Researcher: The target is a DUF2442 domain-containing protein from Brachyspira: MTFHKIKNVKALDNLILEIIFENEEIKYYDIKKLISEHKEFEILNDKTLFNLVKVDVGGYGISWNDDLDISCNTLYYSPS

The starting nanobody, numbered sequentially along its chain, is: DVQLVESGGGLVQAGGSLRLSCAASGFTISGNYMYWGRQAPGKGREWVSDISASGGSTYYASSVKGRFTISRDNAKNTLYLQMNNLKPEDTALYYCVKGGGYSPSDTIEVWGQGTQVTVSS

Computed backbone of the complex, before any changes:
């Protein structure tokens, strides 16, 4: 059992994220699914905010700000 | 010292409920990614659930989704796992884990010792 730490994240069109994990595995994550489950994430329809996504230090998650973030394991195990 | 201490385990009948607690000391759980894992007898460890550093997003393993709820109380610096409709296959040592967080000082992984949950048929 390991943490699936994130090496890199890239904001793509249509609210899609490209996630590269430390093991070089690449997954695509559709934020629209997250928005449907969590209303707090609706603000990510603002492309300026969506494009600010970054990998947190150590790769344990990605964040847009202190209120909007996703853990590395959530990204790894969620359907793409 | 950075520490996680689990409690709330025990023996419960199938269909019952338990709430596990994980008290954190030496760091604040706010701003850190927090996890529950478990290890059944003779099995490997598996991730059960996680909650993001802000608390804004959660994940559940398919075997527990709809039955388990992860939450935290930042004022009490405590992580919780509410376990409902427990099944014999949920029998395991349950432990909480701190992953990293937003800052360099939050990169240290911390693992609790665990609390035993035993579900009788």
């Amino acid at each position: 059992m390991t943490f699936h730490k994130i090496k890199n994240v890239k904001a793509l069109d249509n609210l899609i994220l490209e996630i590269i994990f430390e093991n070089e595995e690449i997954k695509y994550y559709d934020i629209k699914k997250l928005i449907s489950e969590h209303k707090e994430f609706e603000i990510l329809n603002d492309k300026t905010l969506f494009n600010l996504v970054k990998v947190d230090v150590g790769g344990y998650g990605i964040s847009w700000n202190d209120d909007l973030d996703i853990s590395c394991n959530t990204l790894y195990y969620s359907p793409s | 010292d950075v520490q996680l201490v689990e409690s709330g385990g025990g023996l419960v009948q199938a269909g019952g409920s338990l709430r596990l607690s994980c008290a954190a000391s030496g760091f604040t759980i706010s701003g850190n990614y927090m996890y529950w894992g478990r290890q059944a007898p003779g099995k490997g460890r598996e991730w059960v659930s996680d909650i993001s550093a802000s608390g804004g997003s959660t994940y559940y393993a398919s075997s527990v989704k709809g039955r388990f709820t992860i939450s935290r109380d930042n004022a009490k610096n405590t992580l919780y796992l509410q376990m409902n409709n427990l099944k014999p296959e949920d029998t395991a040592l349950y432990y909480c884990v701190k992953g990293g967080g937003y800052s360099p000082s939050d990169t240290i992984e911390v693992w609790g010792q665990g609390t035993q949950v035993t579900v009788s048929s």

Modeller: All structures and effects on binding here are computed, not measured.

Researcher: The first candidate swaps the binder's tyrosine 102 to arginine and isoleucine 108 to histidine, both in CDR3. Tyr102 touches target Asp56 and hydrogen-bonds to Asp69, while Ile108 has no lasting contact. Is this bad news for binding?

Modeller: No, predicted binding rises, and this becomes the template for further swaps. Arg102 forms salt bridges with target Asp56, Asp66 and Asp69, while His108 stays off the interface. A positive charge probably suits this acidic patch, though the swaps aren't separated.

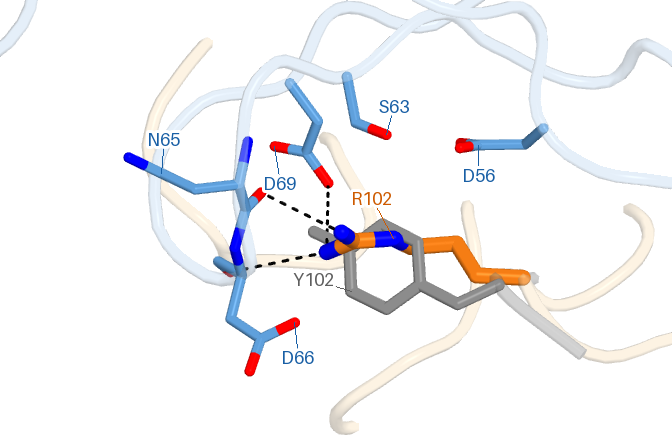
Tyrosine 102 (gray) to arginine (orange), with target Asp56, Asp66 and Asp69 (blue). Dashes in these pictures mark polar contacts in a single prediction; the text goes by what most predictions agree on, which may be fewer bonds.

Researcher: Next come arginine 102 to leucine, at those salt bridges, and serine 103 to threonine, where the serine grazes target Val57. Is affinity enhanced?

Modeller: No, predicted affinity is diminished. Leu102 touches only target Asp66, and Thr103 has no stable partner. Losing the charge is the likely cost.

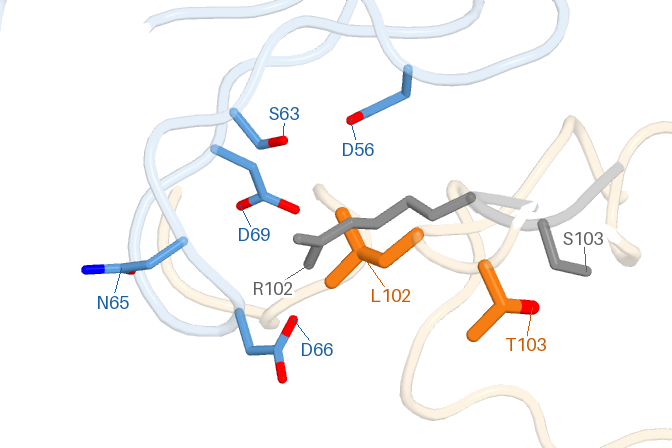
Arginine 102 to leucine and serine 103 to threonine, with target Asp56, Asp66 and Asp69.

Researcher: Does binding survive arginine 102 to lysine, among the same aspartates?

Modeller: Yes, it is predicted to improve, so Lys102 joins the template. It touches target Asp56, hydrogen-bonds to Ser63 and pairs with Asp69. The charge is preserved, but the contacts don't explain lysine's advantage.

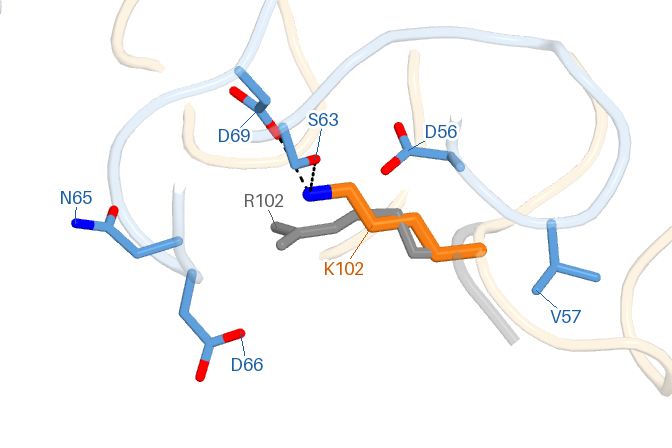
Arginine 102 to lysine, with target Asp56, Ser63 and Asp69.

Researcher: Take tyrosine 33 to phenylalanine in CDR1 and serine 52 to phenylalanine in CDR2. The old residues hydrogen-bond to target Asp56 and Asp69, respectively. Does binding drop?

Modeller: Yes, modelled binding drops sharply. Both bonds vanish, and Phe52 lies against target Phe41, Ile70 and Thr74. Lost polar contacts, crowding at 52, or both could be responsible.

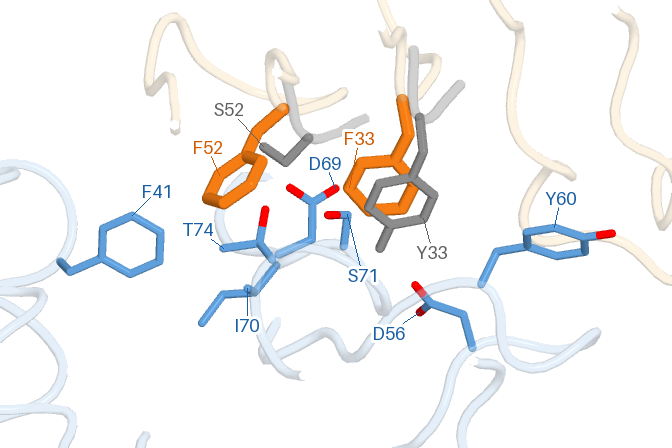
Tyrosine 33 and serine 52 to phenylalanine, with target Phe41, Asp56 and Asp69.

Researcher: In CDR2, Gly56 skims target His38, Glu40 and Phe41, and Tyr59 rests on target Thr74 and Tyr77. Are glycine 56 to serine and tyrosine 59 to phenylalanine bad news?

Modeller: No, predicted binding rises, and both enter the template. Ser56 hydrogen-bonds to the target's Asp67 backbone, and Phe59 settles among target Leu34, His38, Phe41, Ile70 and Thr74. Shedding the hydroxyl may let the ring enter this largely hydrophobic pocket, though either swap could supply the gain.

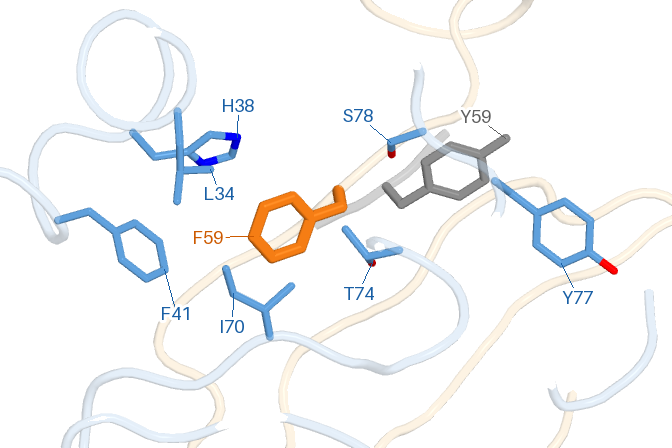
Tyrosine 59 to phenylalanine, with target Leu34, His38, Phe41, Ile70 and Thr74.

Researcher: In CDR3, Gly100 brushes target Tyr60, while Glu109 hydrogen-bonds to it and touches target Phe3. Do glycine 100 to lysine and glutamate 109 to phenylalanine enhance affinity?

Modeller: No, computed affinity is comparable, and the template stays. Both new side chains lean on target Tyr60, and Phe109 still meets Phe3. Added packing may offset the lost hydrogen bond.

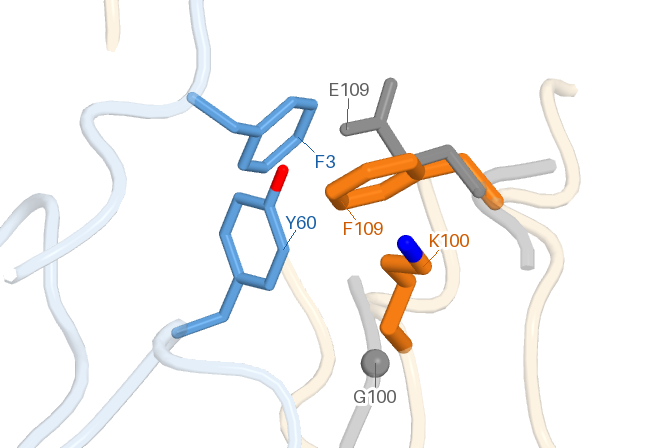
Glycine 100 to lysine and glutamate 109 to phenylalanine, with target Phe3 and Tyr60.

Researcher: CDR3's Pro104 sits against target Val57. Does binding survive proline 104 to tryptophan?

Modeller: Yes, predicted binding is intact but no better, so proline stays. The large ring finds only the same valine, which probably explains why it adds nothing.

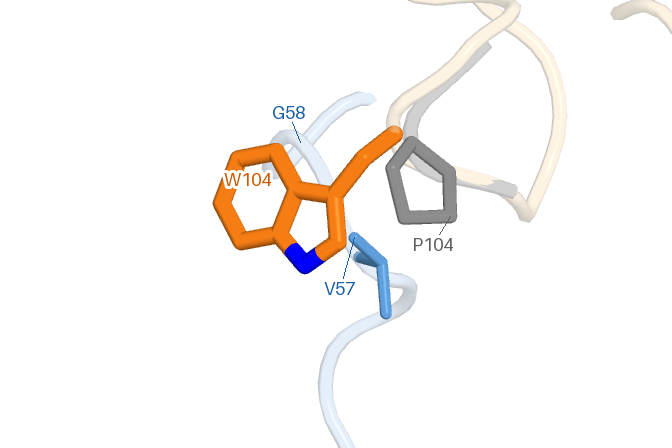
Proline 104 to tryptophan, with target Val57 and Gly58.

Researcher: Consider phenylalanine 59 to methionine, in the hydrophobic pocket, with glycine 101 to isoleucine, where CDR3 grazes target Asp56 and Val57. Does binding drop?

Modeller: Yes, steeply in the prediction. Met59 leaves most of the pocket, touching target Thr74 and Ser78, and Ile101 hardly reaches Val57. The vacated pocket is a plausible cause, as is losing glycine's flexibility.

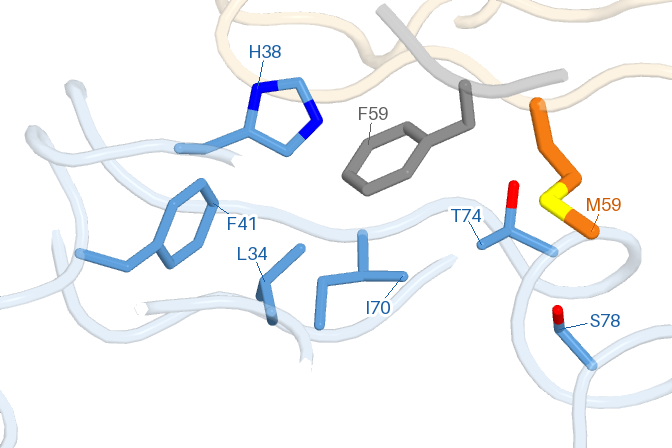
Phenylalanine 59 to methionine, with target Phe41, Ile70, Thr74 and Ser78.

Researcher: CDR3's Gly99 only just reaches target Phe3 and Tyr60. Is glycine 99 to leucine bad news?

Modeller: Yes, predicted binding suffers badly. Leucine presses against both rings, but binder Tyr35 loses target Met1 and Ser71. A side chain here seems to disturb the neighbouring fit.

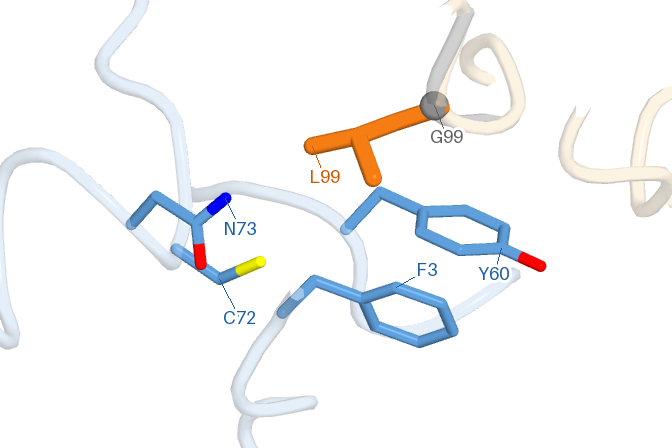
Glycine 99 to leucine, with target Phe3 and Tyr60.

Researcher: CDR2's Asp50 hydrogen-bonds to target Ser71 and Thr74. Does aspartate 50 to arginine, with glycine 99 to tyrosine beside those rings, enhance affinity?

Modeller: No, modelled affinity is greatly diminished. Arg50 touches target Asn73 and Thr74 without aspartate's hydrogen bonds. Tyr99 bonds to target Ser71, which binder Tyr35 lets go. Both replacements may be too bulky.

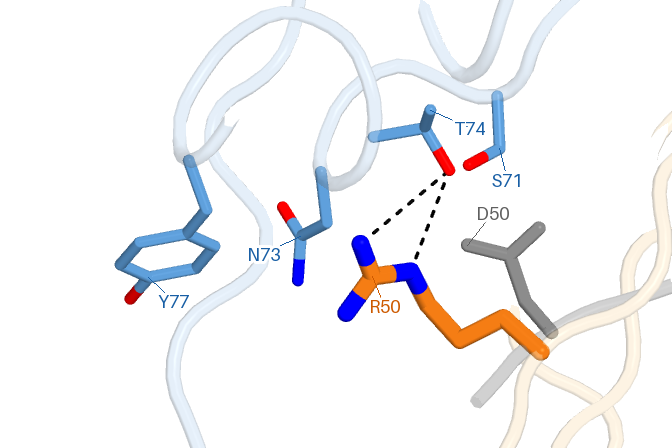
Aspartate 50 to arginine, with target Ser71, Asn73 and Thr74.

Researcher: The backbone of CDR2's Ala53 bonds to target Asp69, and Glu109 bonds to target Tyr60. Does binding survive alanine 53 to arginine and glutamate 109 to methionine intact?

Modeller: No, it is predicted to weaken. Arg53 keeps the backbone bond and gains a salt bridge to target Asp56, but Met109 loses its hydrogen bond, and binder Tyr33 slips off target Asp69 and Ile70. Those losses may outweigh the bridge.

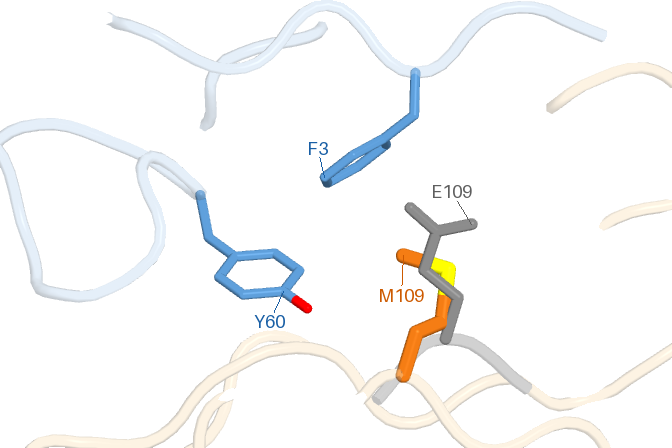
Glutamate 109 to methionine, with target Phe3 and Tyr60.

Researcher: Now threonine 58 to tyrosine, where CDR2 brushes target His38, comes with proline 104 to tryptophan, beside target Val57. Does binding drop?

Modeller: Yes, computed binding drops. Tyr58 rests on the histidine and Trp104 on the valine, while binder Tyr35 loses target Met1 and Ser71. Since Trp104 alone is neutral, suspicion falls on Tyr58, which may shift the binder.

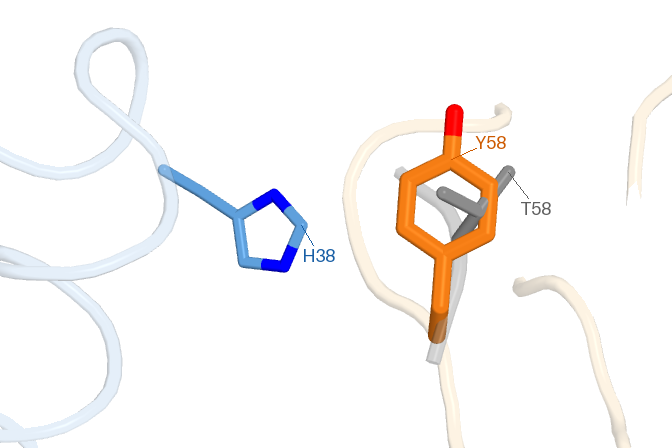
Threonine 58 to tyrosine, with target His38.

Researcher: Ser56 bonds to the target's Asp67 backbone, and Phe59 occupies the pocket. Are serine 56 to arginine and phenylalanine 59 to tyrosine bad news?

Modeller: Yes, predicted binding suffers. Arg56 forms a salt bridge with target Asp67, but Tyr59 returns to target Thr74 and Tyr77. That fits a pocket that disfavors the hydroxyl, although arginine may share the blame.

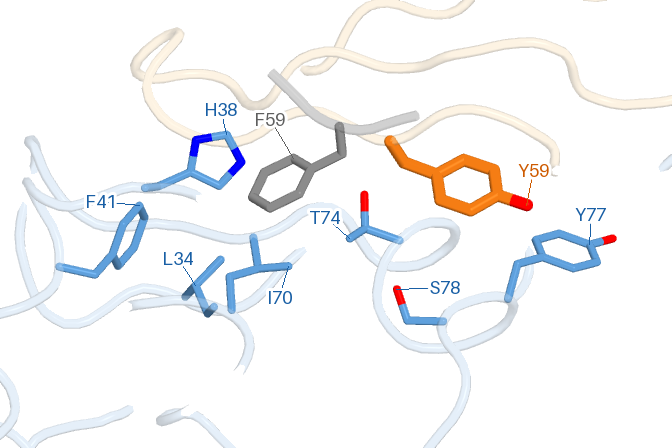
Phenylalanine 59 to tyrosine, with target Phe41, Thr74 and Tyr77.

Researcher: Does phenylalanine 59 to aspartate in that pocket, with serine 103 to tyrosine near target Val57, enhance affinity?

Modeller: No, expected affinity is diminished. Asp59 touches target Thr74 and hydrogen-bonds to Ser78, while Tyr103 finds no lasting partner. A small, charged group probably cannot replace the ring's packing.

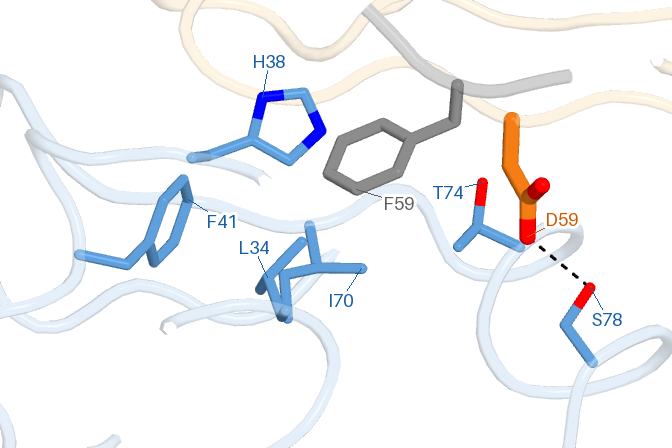
Phenylalanine 59 to aspartate, with target Phe41, Thr74 and Ser78.

Researcher: Lys102 engages target Asp56, Ser63 and Asp69. Does binding survive lysine 102 to arginine on this template?

Modeller: Yes, predicted binding is about the same, and lysine stays. Arginine bridges to target Asp56 and Asp69 but also approaches the target's like-charged Lys54. Lysine's earlier advantage doesn't recur, so charge may matter more than which residue carries it.

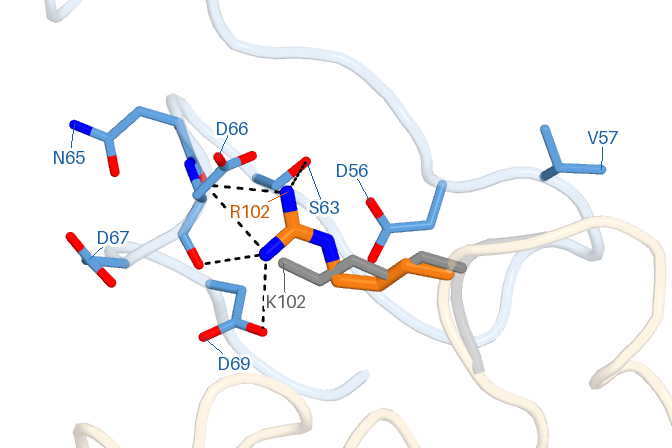
Lysine 102 to arginine, with target Asp56, Ser63, Asp66 and Asp69.

Researcher: Ser52 hydrogen-bonds to target Asp69. Does binding drop with serine 52 to lysine?

Modeller: Yes, modelled binding drops heavily, despite salt bridges to target Glu40 and Asp69. Binder Tyr35, Arg45 and Ser56 all lose hydrogen bonds to the target, suggesting that a long side chain fits only by displacing other contacts.

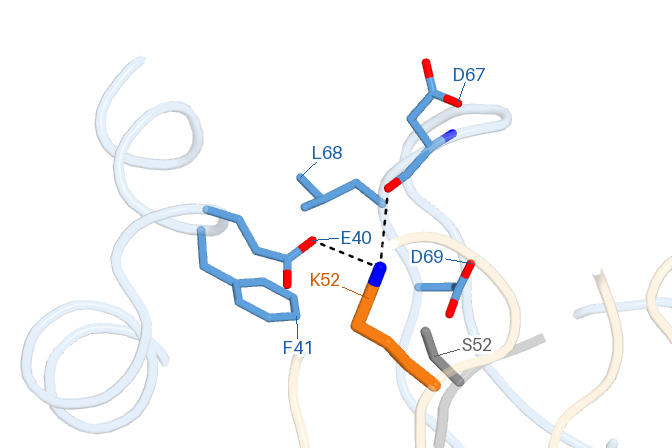
Serine 52 to lysine, with target Glu40, Phe41 and Asp69.

Researcher: Are serine 52 to histidine and serine 56 to arginine bad news? Those serines bond to target Asp69 and the Asp67 backbone.

Modeller: Yes, predicted binding suffers severely. His52 hydrogen-bonds to target Thr74 and nearby backbone, Arg56 makes only glancing contact, and binder Phe59 loses target Phe41 and Ile70. Bulk at 52 again looks disruptive, though it isn't isolated here.

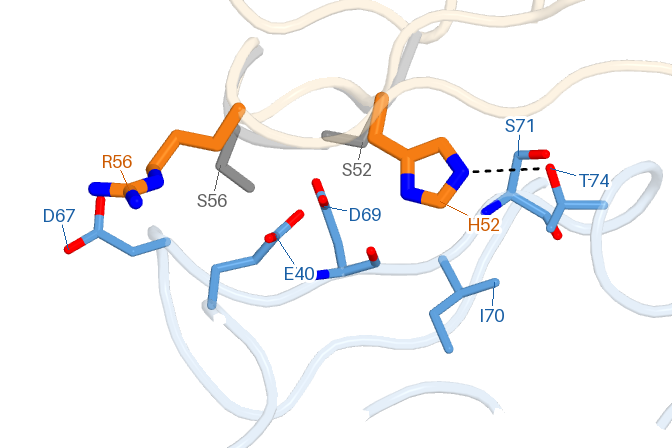
Serine 52 to histidine and serine 56 to arginine, with target Asp67, Asp69 and Thr74.

Researcher: Pro104 touches target Val57, and Glu109 meets target Phe3 and Tyr60. Do proline 104 to methionine and glutamate 109 to methionine enhance affinity?

Modeller: No, computed affinity is diminished. The methionines keep those neighbours, but the hydrogen bond to Tyr60 goes. That loss, with no new contact to offset it, may be the cost, or the loop may miss proline's rigidity.

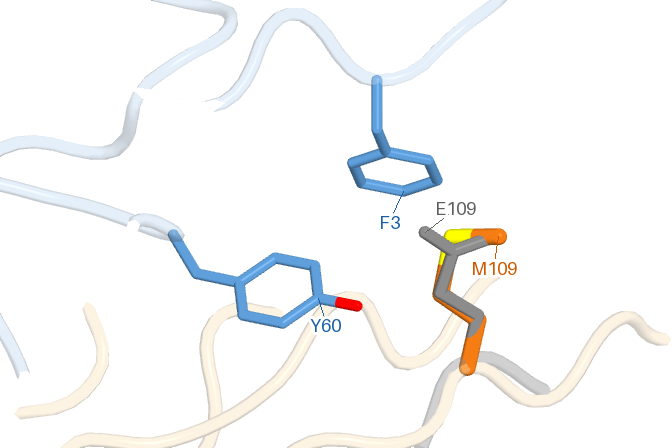
Glutamate 109 to methionine, with target Phe3 and Tyr60.

Researcher: Tyr33 bonds to target Asp56 and lies across Tyr60, Gly61, Asp69, Ile70 and Ser71. Does binding survive tyrosine 33 to glycine intact?

Modeller: No, it is predicted to weaken. Glycine keeps none of those contacts, probably leaving a gap, and binder Tyr35 loses its bond to target Ser71.

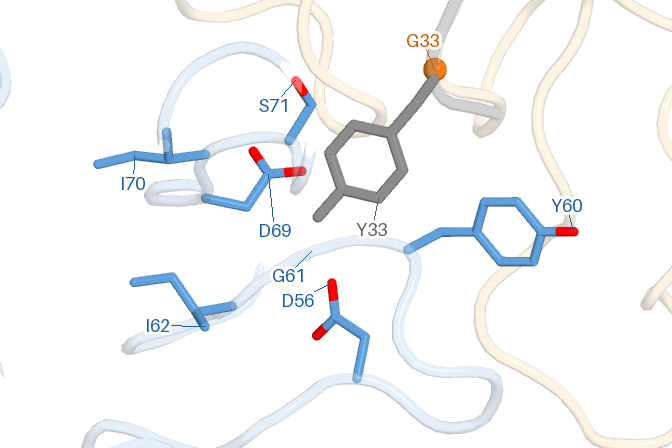
Tyrosine 33 to glycine, with target Asp56, Tyr60, Asp69 and Ser71.

Researcher: Which candidate is best overall?

Modeller: The template carrying glycine 56 to serine, tyrosine 59 to phenylalanine, tyrosine 102 to lysine and isoleucine 108 to histidine. It is predicted to bind far better than the start, with a confidently modelled interface: DVQLVESGGGLVQAGGSLRLSCAASGFTISGNYMYWGRQAPGKGREWVSDISASGSSTFYASSVKGRFTISRDNAKNTLYLQMNNLKPEDTALYYCVKGGGKSPSDTHEVWGQGTQVTVSS

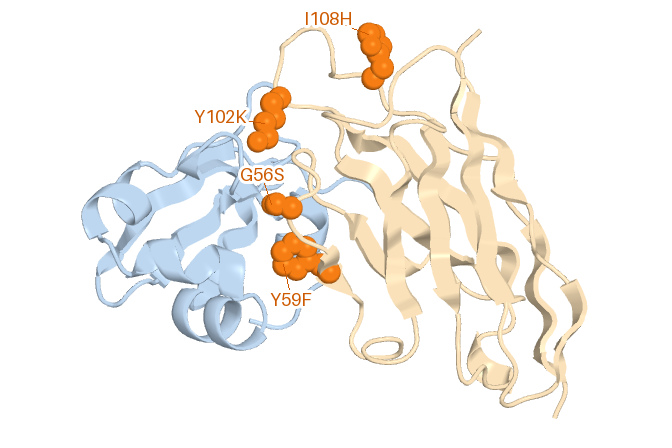
The final complex, with the target pale blue, the binder pale orange and changed side chains as orange spheres.

Researcher: What does this target want from a binder?

Modeller: The predictions favor a positive charge at binder position 102, facing target Asp56 and Asp69, and phenylalanine at 59 in the hydrophobic pocket, accompanied by serine at 56. They favor keeping the binder's hydrogen-bonding core of Tyr33, Tyr35, Asp50 and Ser52, with framework Arg45, Trp47 and Trp111 around the target's N-terminus. Binder Glu109 looks worth retaining, while His108 has no evident role.

They disfavor bulk at 52 and 99, where new contacts come with losses elsewhere, and every candidate that gives up Phe59 or Tyr33 fares worse. An extra salt bridge or a larger side chain seems to help only if the surrounding fit is preserved.